# A minibinder at the surface of a PDZ domain

The target is a PDZ/DHR/GLGF domain protein from Protostomia.

Target sequence: MIREYRMKHFKSTKNPVTWQTSADQRRLIGHMVLHKTENSISGGPGLKVAGGRRSDNGRLGAFITCVKPGSVADTIGRLKAGDEVLEWNGQVLQNATFEQVYEIISASKHESQVEIIVSRPSKLVVQ

Starting binder: SMSKREIFRKILSEMSEIIIDAAINGETDSAKEELKKKKELAVKYISEEEAEKIVNAAVEQIDSDDWVDIIYSFAQAAMKTLQ

This is the structural model for those sequences.
């Protein structure tokens, strides 16, 4: 189900940023590719991620801690601090330890872009 | 029972959670106080010098506007100590 959702929406966009409700309508799921060099002196997408925090289901997860105002993460990705990063460059971050998140993110620091899947609670569609 | 290394990893995870929660709620002064308390716990498992470096990196991350990369100073300090 999540796999089918990803394949369908990712292929359909020229600017590969999509936000859609999850099948159970409890989450907003963002799927995007962010380019690191757009309007950035640091060469990053304007995004900081940390592991080691438990998500609502009690499992370890990775979360956005900062989104630089005006960055690609902010203006294109519409990302917010507190969003959970479910996948990073095709690598699953659910249940990843603090160390594993650091290693996965560090391995990509020299890449020109990053593909991520994020999850955000959907306040208004729970019934 | 948990090993000394496992207890230290749990402390690092709790510090990361404090940093993440501060980013969500904007309560940076409270987060810094919580991080200082975590330092007092960490010195039972690592040197005071190592604990100080990790806590200083965590506080710096809360205050930092440095956007050099997606890897932040707390994570770097923590991983050096785990090695």
């Amino acid at each position: 189900m999540i796999r089918e959702y990803r394949m369908k929406h990712f292929k359909s966009t020229k600017n590969p940023v999509t936000w859609q409700t999850s099948a159970d309508q409890r989450r907003l799921i963002g799927h995007m590719v962010l380019h690191k060099t757009e309007n950035s002196i640091s060469g990053g997408p304007g995004l900081k991620v940390a592991g080691g925090r438990r998500s609502d289901n009690g499992r370890l997860g990775a979360f956005i801690t900062c989104v630089k105002p005006g960055s690609v993460a902010d203006t294109i990705g519409r990302l917010k601090a507190g969003d959970e990063v479910l996948e990073w460059n095709g690598q699953v971050l659910q249940n990843a330890t603090f160390e594993q998140v650091y290693e996965i993110i560090s391995a990509s620091k020299h890449e020109s872009q990053v593909e991520i899947i994020v999850s955000r609670p959907s306040k208004l569609v729970v019934q | 029972s948990m090993s000394k290394r496992e207890i230290f990893r749990k402390i690092l995870s709790e510090m990361s959670e404090i940093i993440i929660d501060a980013a969500i709620n904007g309560e940076t002064d409270s987060a810094k106080e919580e991080l200082k308390k975590k330092k007092e716990l960490a010195v039972k498992y690592i040197s005071e010098e190592e604990a100080e470096k990790i806590v200083n990196a965590a506080v710096e991350q809360i205050d930092s506007d440095d956007w050099v990369d997606i890897i932040y100073s707390f994570a770097q300090a923590a991983m050096k100590t785990l090695q």

Every structure and effect described here is a computed prediction, with no measurements behind it.

## The binder's loop and first helix

Does W67V strengthen the binder's hold on the target? Yes, it is predicted to strengthen binding. In the binder's loop, tryptophan lies against target G46, L47, K48, C66, V67 and K68. The much smaller valine reaches all of these except the target's own V67, and the binder's neighboring V68 now meets target S42. A compact nonpolar side chain seems enough for this patch and may let the loop settle more easily. The variant becomes the template, the design on which further edits are made.

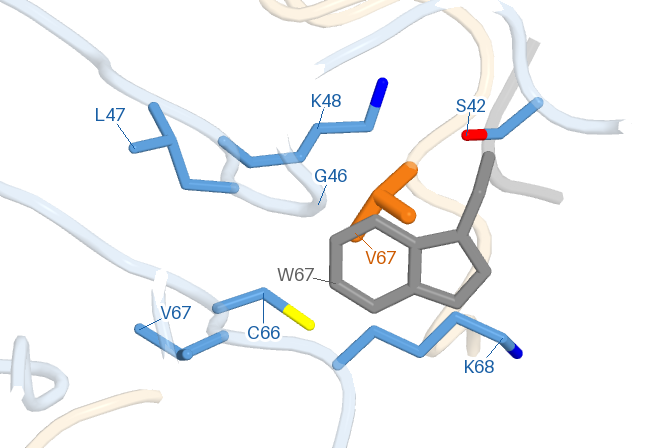
W67V near target G46, L47, K48, C66 and K68, with the old side chain in gray, the new one in orange and target residues in blue. Only one of the repeated predictions is pictured each time, with dashes for its possible hydrogen bonds; the description keeps to bonds found in a majority of the models.

With I20Y, does the binder become less sticky toward the target? Yes, it is predicted to be far less sticky. I20, on the first helix, nestles against target A50, R53, F63 and T65. Tyrosine gives up A50 and reaches G82, the binder sits differently, and its V67 leaves target G46, L47 and K48. The ring is probably too large for this site, disturbing even the distant loop. The template keeps I20.

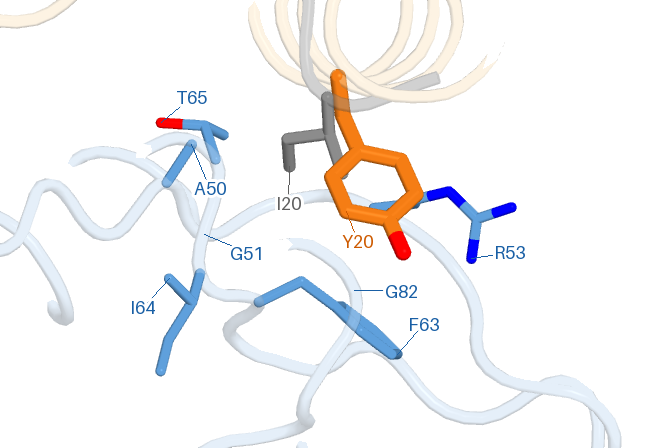
I20Y beside target A50, R53, F63, T65 and G82.

Is it true that V67D would impair recognition of the target? Yes, modelled recognition is impaired. The binder's valine covers the patch around target G46, L47 and C66, whereas aspartate makes no lasting contact. Despite the target lysines nearby, this position appears to call for a nonpolar surface, and burying a carboxylate would mean stripping away its water. Valine stays.

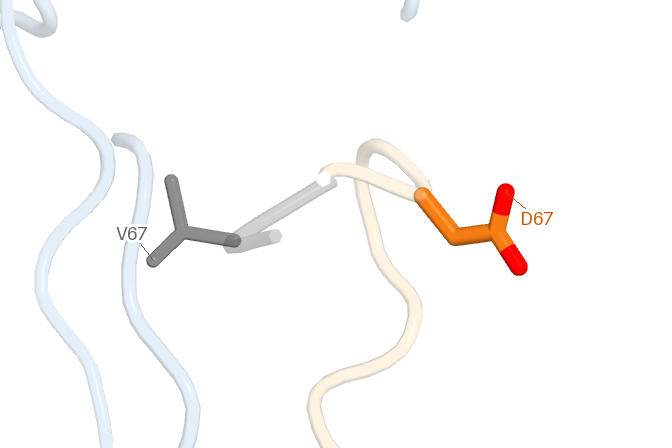
V67D, with the old binder laid onto the new pose and no target residue near enough to draw.

## The fourth helix and the adjoining loop

Could Q76D weaken the interaction with the target? That is unlikely, as it is predicted to strengthen it. On the binder's fourth helix, glutamine simply rests against target Y102. Aspartate keeps that contact and adds a hydrogen bond, a plausible source of the gain, since a carboxylate is a good acceptor for a tyrosine hydroxyl. Elsewhere, binder L12 meets target F98 as A78 leaves it, and binder V67 slips off target K48. The template now carries W67V/Q76D.

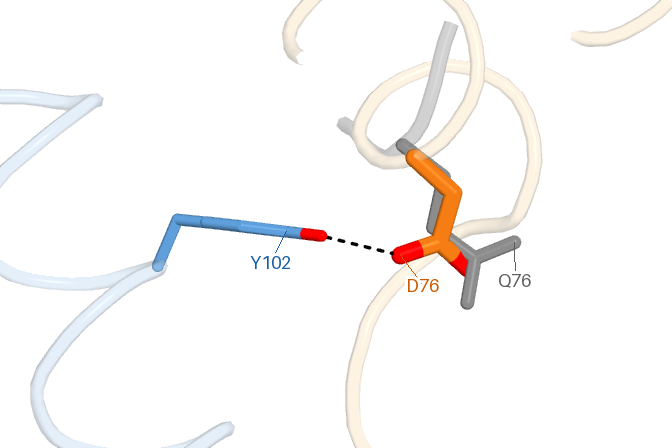
Q76D next to target Y102.

Does V67S tighten the binder's grip? No, predicted binding gets weaker. Serine touches only target K48, abandoning valine's contacts with G46, L47, C66 and K68. The binder's loop also loses the salt bridge from D65 to target K68 and the backbone hydrogen bonds from D69 to target K48 and from I70 to target V49. As with aspartate, a polar side chain seems unable to seat this part of the loop. The edit is dropped.

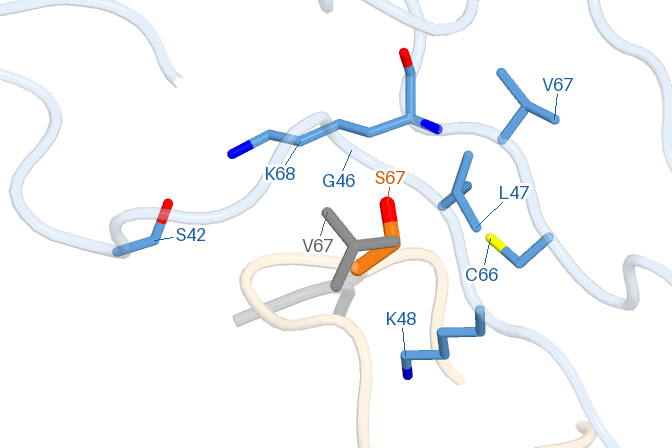
V67S among target G46, L47, K48, C66 and K68.

Is the I70E variant less sticky toward the target? Yes, it is expected to be less sticky. The binder's I70 fills a nonpolar site lined by target P45, V49, W88 and I105, while its backbone hydrogen-bonds to that of V49. Glutamate preserves the backbone bond and gains a salt bridge with target K36, but its side chain loses V49 and I105. The new charge pair apparently cannot repay the lost hydrophobic contact, so I70 remains.

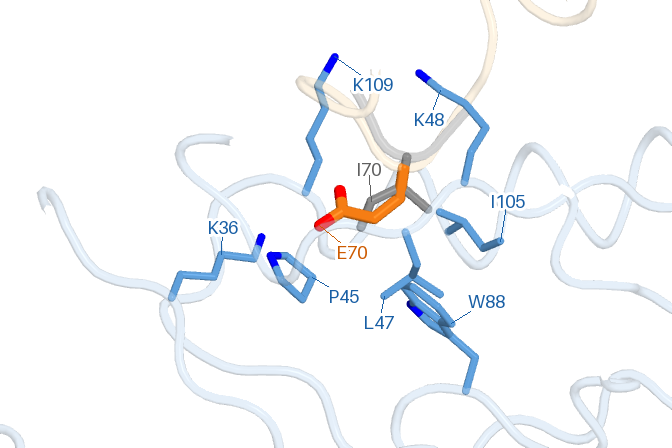
I70E with target K36, P45, W88 and I105.

Would A75G impair recognition of the target? Yes, in the prediction it does. The methyl group of A75, on the binder's fourth helix, sits against the rings of target F98 and Y102, which glycine only grazes. Binder L12 also leaves F98, and the loop loses polar links to target K48 and K68. Removing the methyl probably leaves a gap, and glycine tends to loosen helices as well. The template retains alanine.

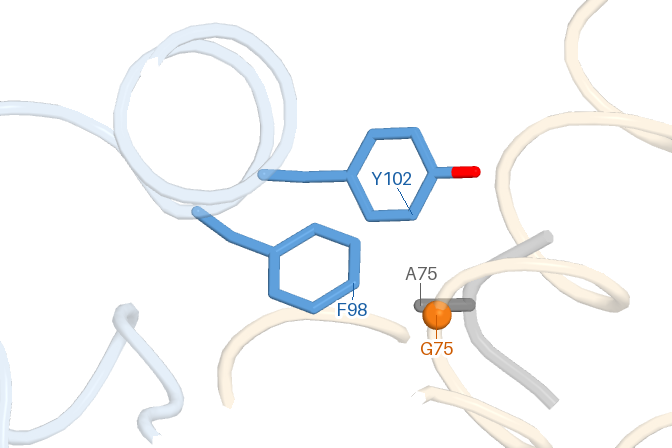
A75G facing target F98 and Y102.

## Polar residues of the binder's loop

Could D66E weaken the interaction? Yes, it is predicted to weaken it greatly. The binder's D66 makes a backbone hydrogen bond with target K48, while glutamate has no consistent partner on the target. The links from binder D65 to target K68 and from binder D69 to target K48 also disappear. Since the charge is unchanged, aspartate's shorter shape probably matters, perhaps by supporting the loop's turn. D66 is kept.

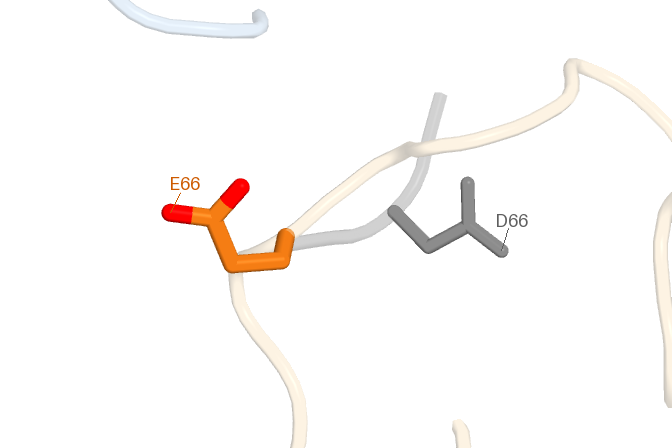
D66E, with no target residue close enough to show.

Does D69E strengthen the hold on the target? No, predicted binding stays roughly where it was. Aspartate and glutamate at this loop position both make a backbone hydrogen bond with target K48. The same lengthening that is so costly at binder position 66 seems to have room here. With nothing gained, the template keeps D69.

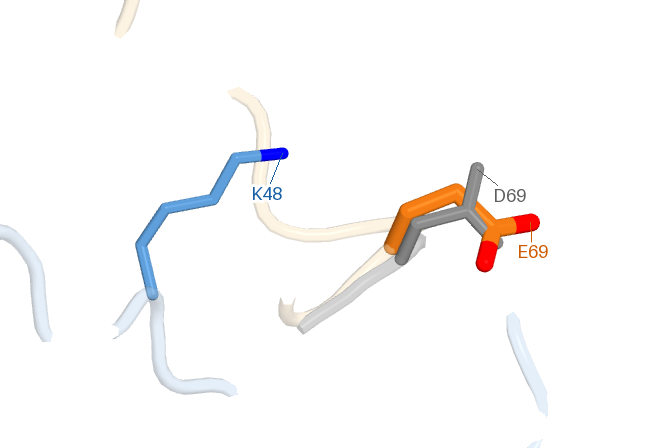
D69E alongside target K48.

Does S64T make the binder less sticky? Yes, far less sticky in the model. Neither serine nor threonine at this loop position stays in touch with the target, so direct contacts do not explain the result. Elsewhere, binder D65 loses its salt bridge to target K68, Y72 its hydrogen bond to target T65, and L12 its contact with target F98. Threonine's branching may bend the loop differently. Serine stays.

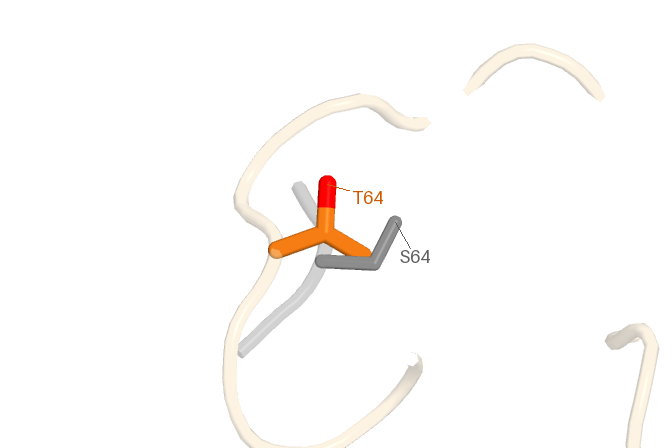
S64T, with no target residue within drawing range.

## Along the target's strands and helix

Is it true that S16Q would impair recognition? Yes, predicted recognition suffers badly. On the binder's first helix, both serine and glutamine hydrogen-bond to the backbone of target G51 and touch F98. With glutamine, however, binder S13 loses its hydrogen bond to the backbone of target G52, and binder Y72 parts from target T65. The longer side chain probably crowds a close approach between helix and strand, so the template keeps S16.

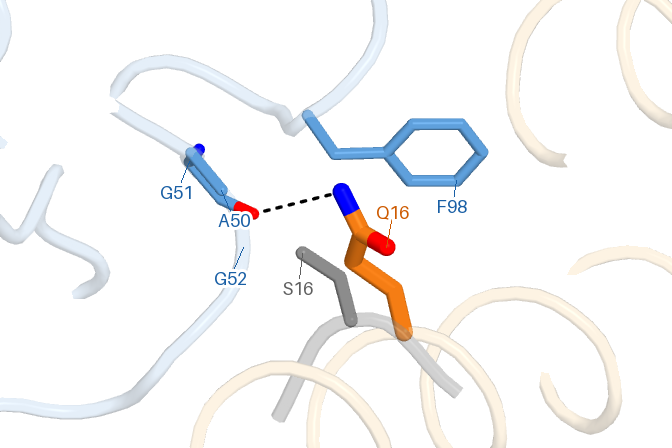
S16Q near target A50, G51, G52 and F98.

Could Y72L weaken the interaction with the target? Yes, a large loss is predicted. In the template, the binder's loop residue Y72 lies across target K48, A50 and T65 and hydrogen-bonds to T65. Leucine merely brushes target V49, and binder D65 and D66 lose their links to target K68 and K48. Tyrosine's broad ring and hydroxyl both look useful, though this edit cannot separate their contributions. Y72 remains.

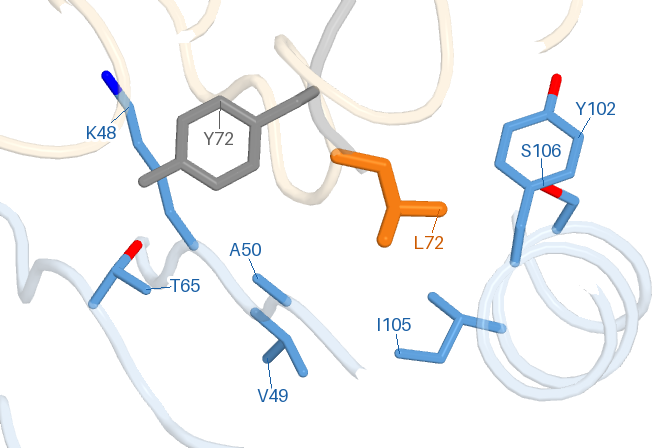
Y72L with target K48, V49, A50 and T65.

Does F74W strengthen the binder's hold? No, computed binding is about the same. F74, on the fourth helix, leans on target F98, whereas tryptophan finds no lasting contact and the binder repositions. Binder D66 trades its backbone hydrogen bond with target K48 for a salt bridge, D65 moves from target K68 to C66, and V68 meets target A50. The gains may offset the losses, and the template keeps phenylalanine.

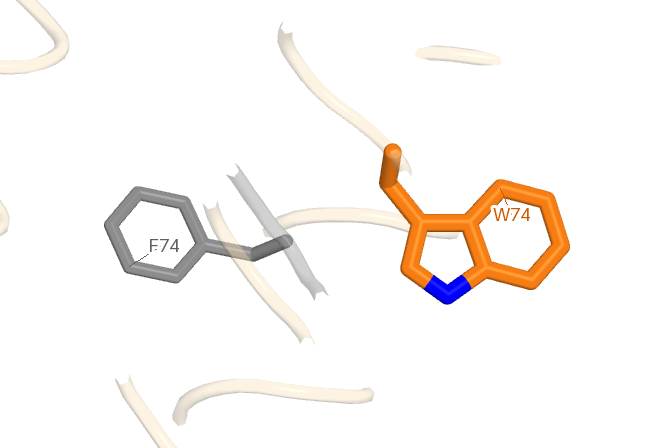
F74W, with the old binder superposed on the new pose and no target residue near enough to draw.

With I70L, is the binder less sticky toward the target? Yes, it is predicted to be less sticky. Leucine keeps this loop position's contacts with target P45, W88 and I105 and the backbone bond to V49, but its side chain exchanges V49 for L47. Together with the glutamate result, this suggests that the site wants both a nonpolar residue and isoleucine's shape, whose branching near the backbone also suits strand-like pairing. I70 stays.

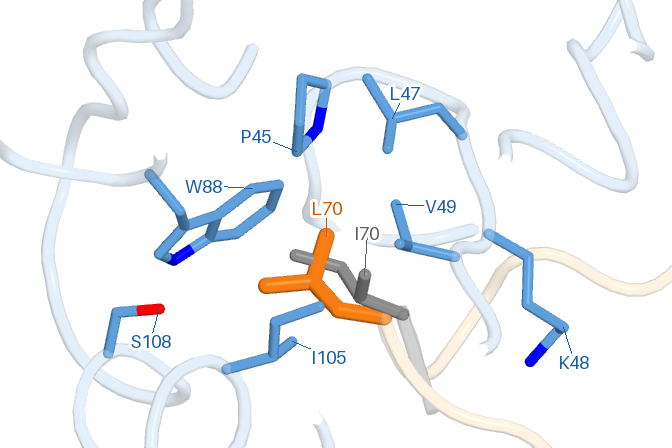
I70L among target P45, L47, V49, W88 and I105.

## Beside the target's basic residues

Would E17R impair recognition of the target? Yes, recognition is expected to be poorer. On the binder's first helix, glutamate and arginine both lie against target R53, so the contacts offer little explanation. Placing one positive charge beside another is a plausible cost. The edit is not adopted.

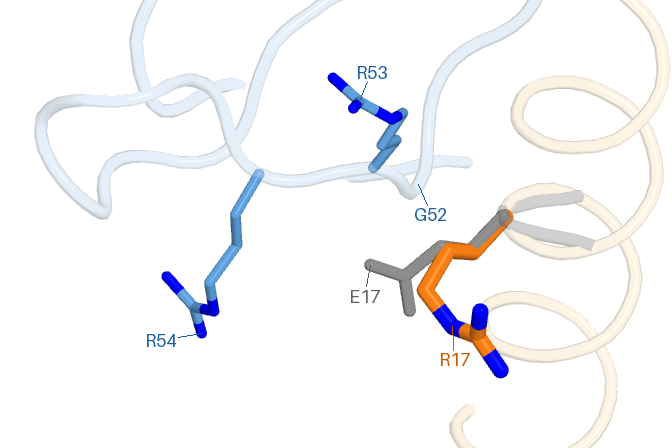
E17R next to target G52, R53 and R54.

Could D66F weaken the interaction? Yes, it is predicted to weaken it sharply. Phenylalanine only skims target K48, and the backbone hydrogen bond made by the binder's D66 is gone. Binder D69 also loses its bond to K48, and I70 leaves target P45. Both an acidic and an aromatic replacement fare poorly, supporting the idea that aspartate helps shape the loop. It stays in the template.

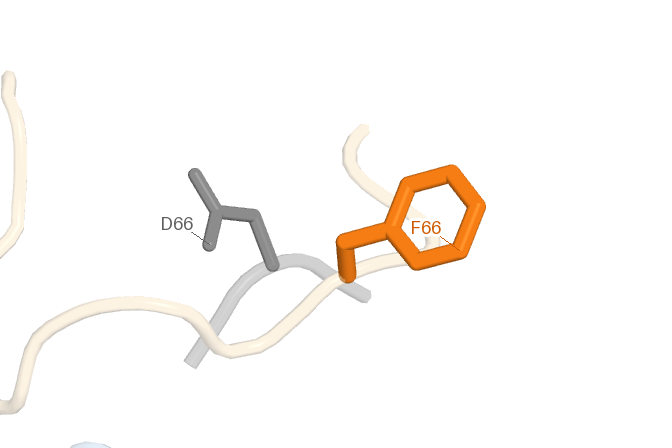
D66F, with no target residue close enough to appear.

Does E17D strengthen the hold on the target? No, predicted binding gets much weaker. Aspartate keeps glutamate's contact with target R53 and adds a salt bridge and a backbone hydrogen bond to it, while binder D65 loses its bridge to target K68. The local contacts do not account for so large a drop. Aspartate's lower helix propensity may contribute, and its result alongside arginine's shows that charge alone does not decide this position. E17 is retained.

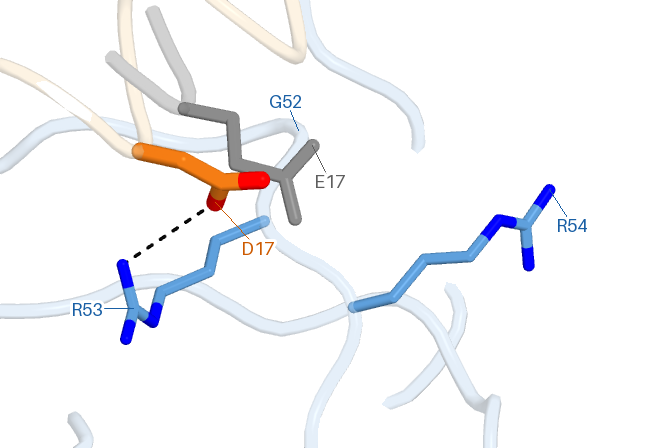
E17D beside target G52, R53 and R54.

Is the D65A variant less sticky toward the target? Yes, the model makes it far less sticky. The binder's D65 forms a salt bridge with target K68, whereas alanine makes only glancing contact with target C66. Binder D66 and D69 lose their backbone hydrogen bonds to target K48, and I70 loses side-chain contact with target V49. The charge pair may help hold the whole loop against the strand. The template keeps D65.

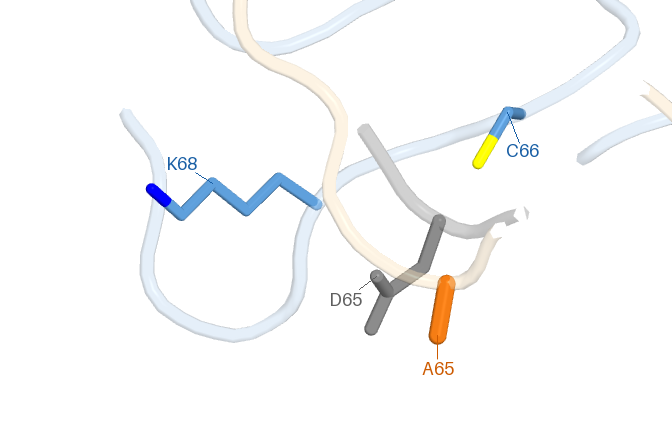
D65A near target C66 and K68.

## The whole interface

The best design overall is W67V/Q76D. It is predicted to bind far better than the starting binder, and its interface is modelled with confidence.

Final binder: SMSKREIFRKILSEMSEIIIDAAINGETDSAKEELKKKKELAVKYISEEEAEKIVNAAVEQIDSDDVVDIIYSFADAAMKTLQ

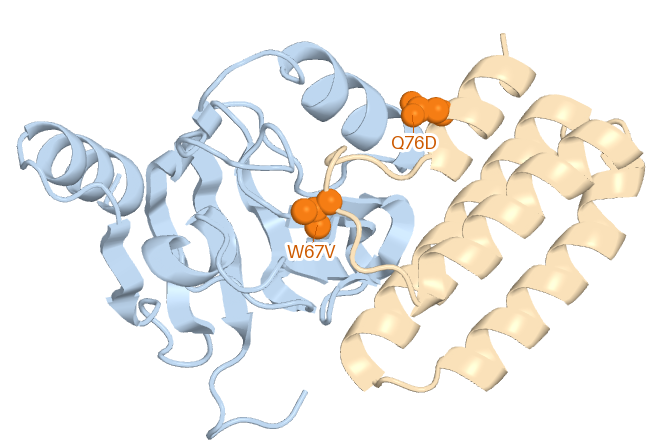
The final complex, with the target in pale blue, the binder in pale orange and the side chains changed by W67V/Q76D as orange spheres.

The predictions favor a binder loop that lies closely along target K48 and V49. It does best with a compact nonpolar valine at 67, isoleucine at 70 in the site formed by target P45, V49, W88 and I105, and tyrosine at 72 reaching target T65. Binder D65 pairs with target K68, while S64 and D66 appear to support the loop's shape. Position 69 accepts either acidic residue.

On the binder's first helix, the models prefer a small serine at 16 against target G51, glutamate at 17 beside target R53, and isoleucine at 20 against target A50 and F63. On the fourth helix, they favor alanine at 75 against target F98 and Y102, and aspartate at 76 to hydrogen-bond with Y102. Position 74 tolerates tryptophan without benefit.

The predictions argue against polar side chains at binder positions 67 and 70, added bulk at 16 and 20, glycine at 75, and losing the tyrosine at 72 or the aspartate at 65. They also disfavor seemingly conservative swaps at 17, 64, 66 and 70, and a new salt bridge does not by itself improve predicted binding.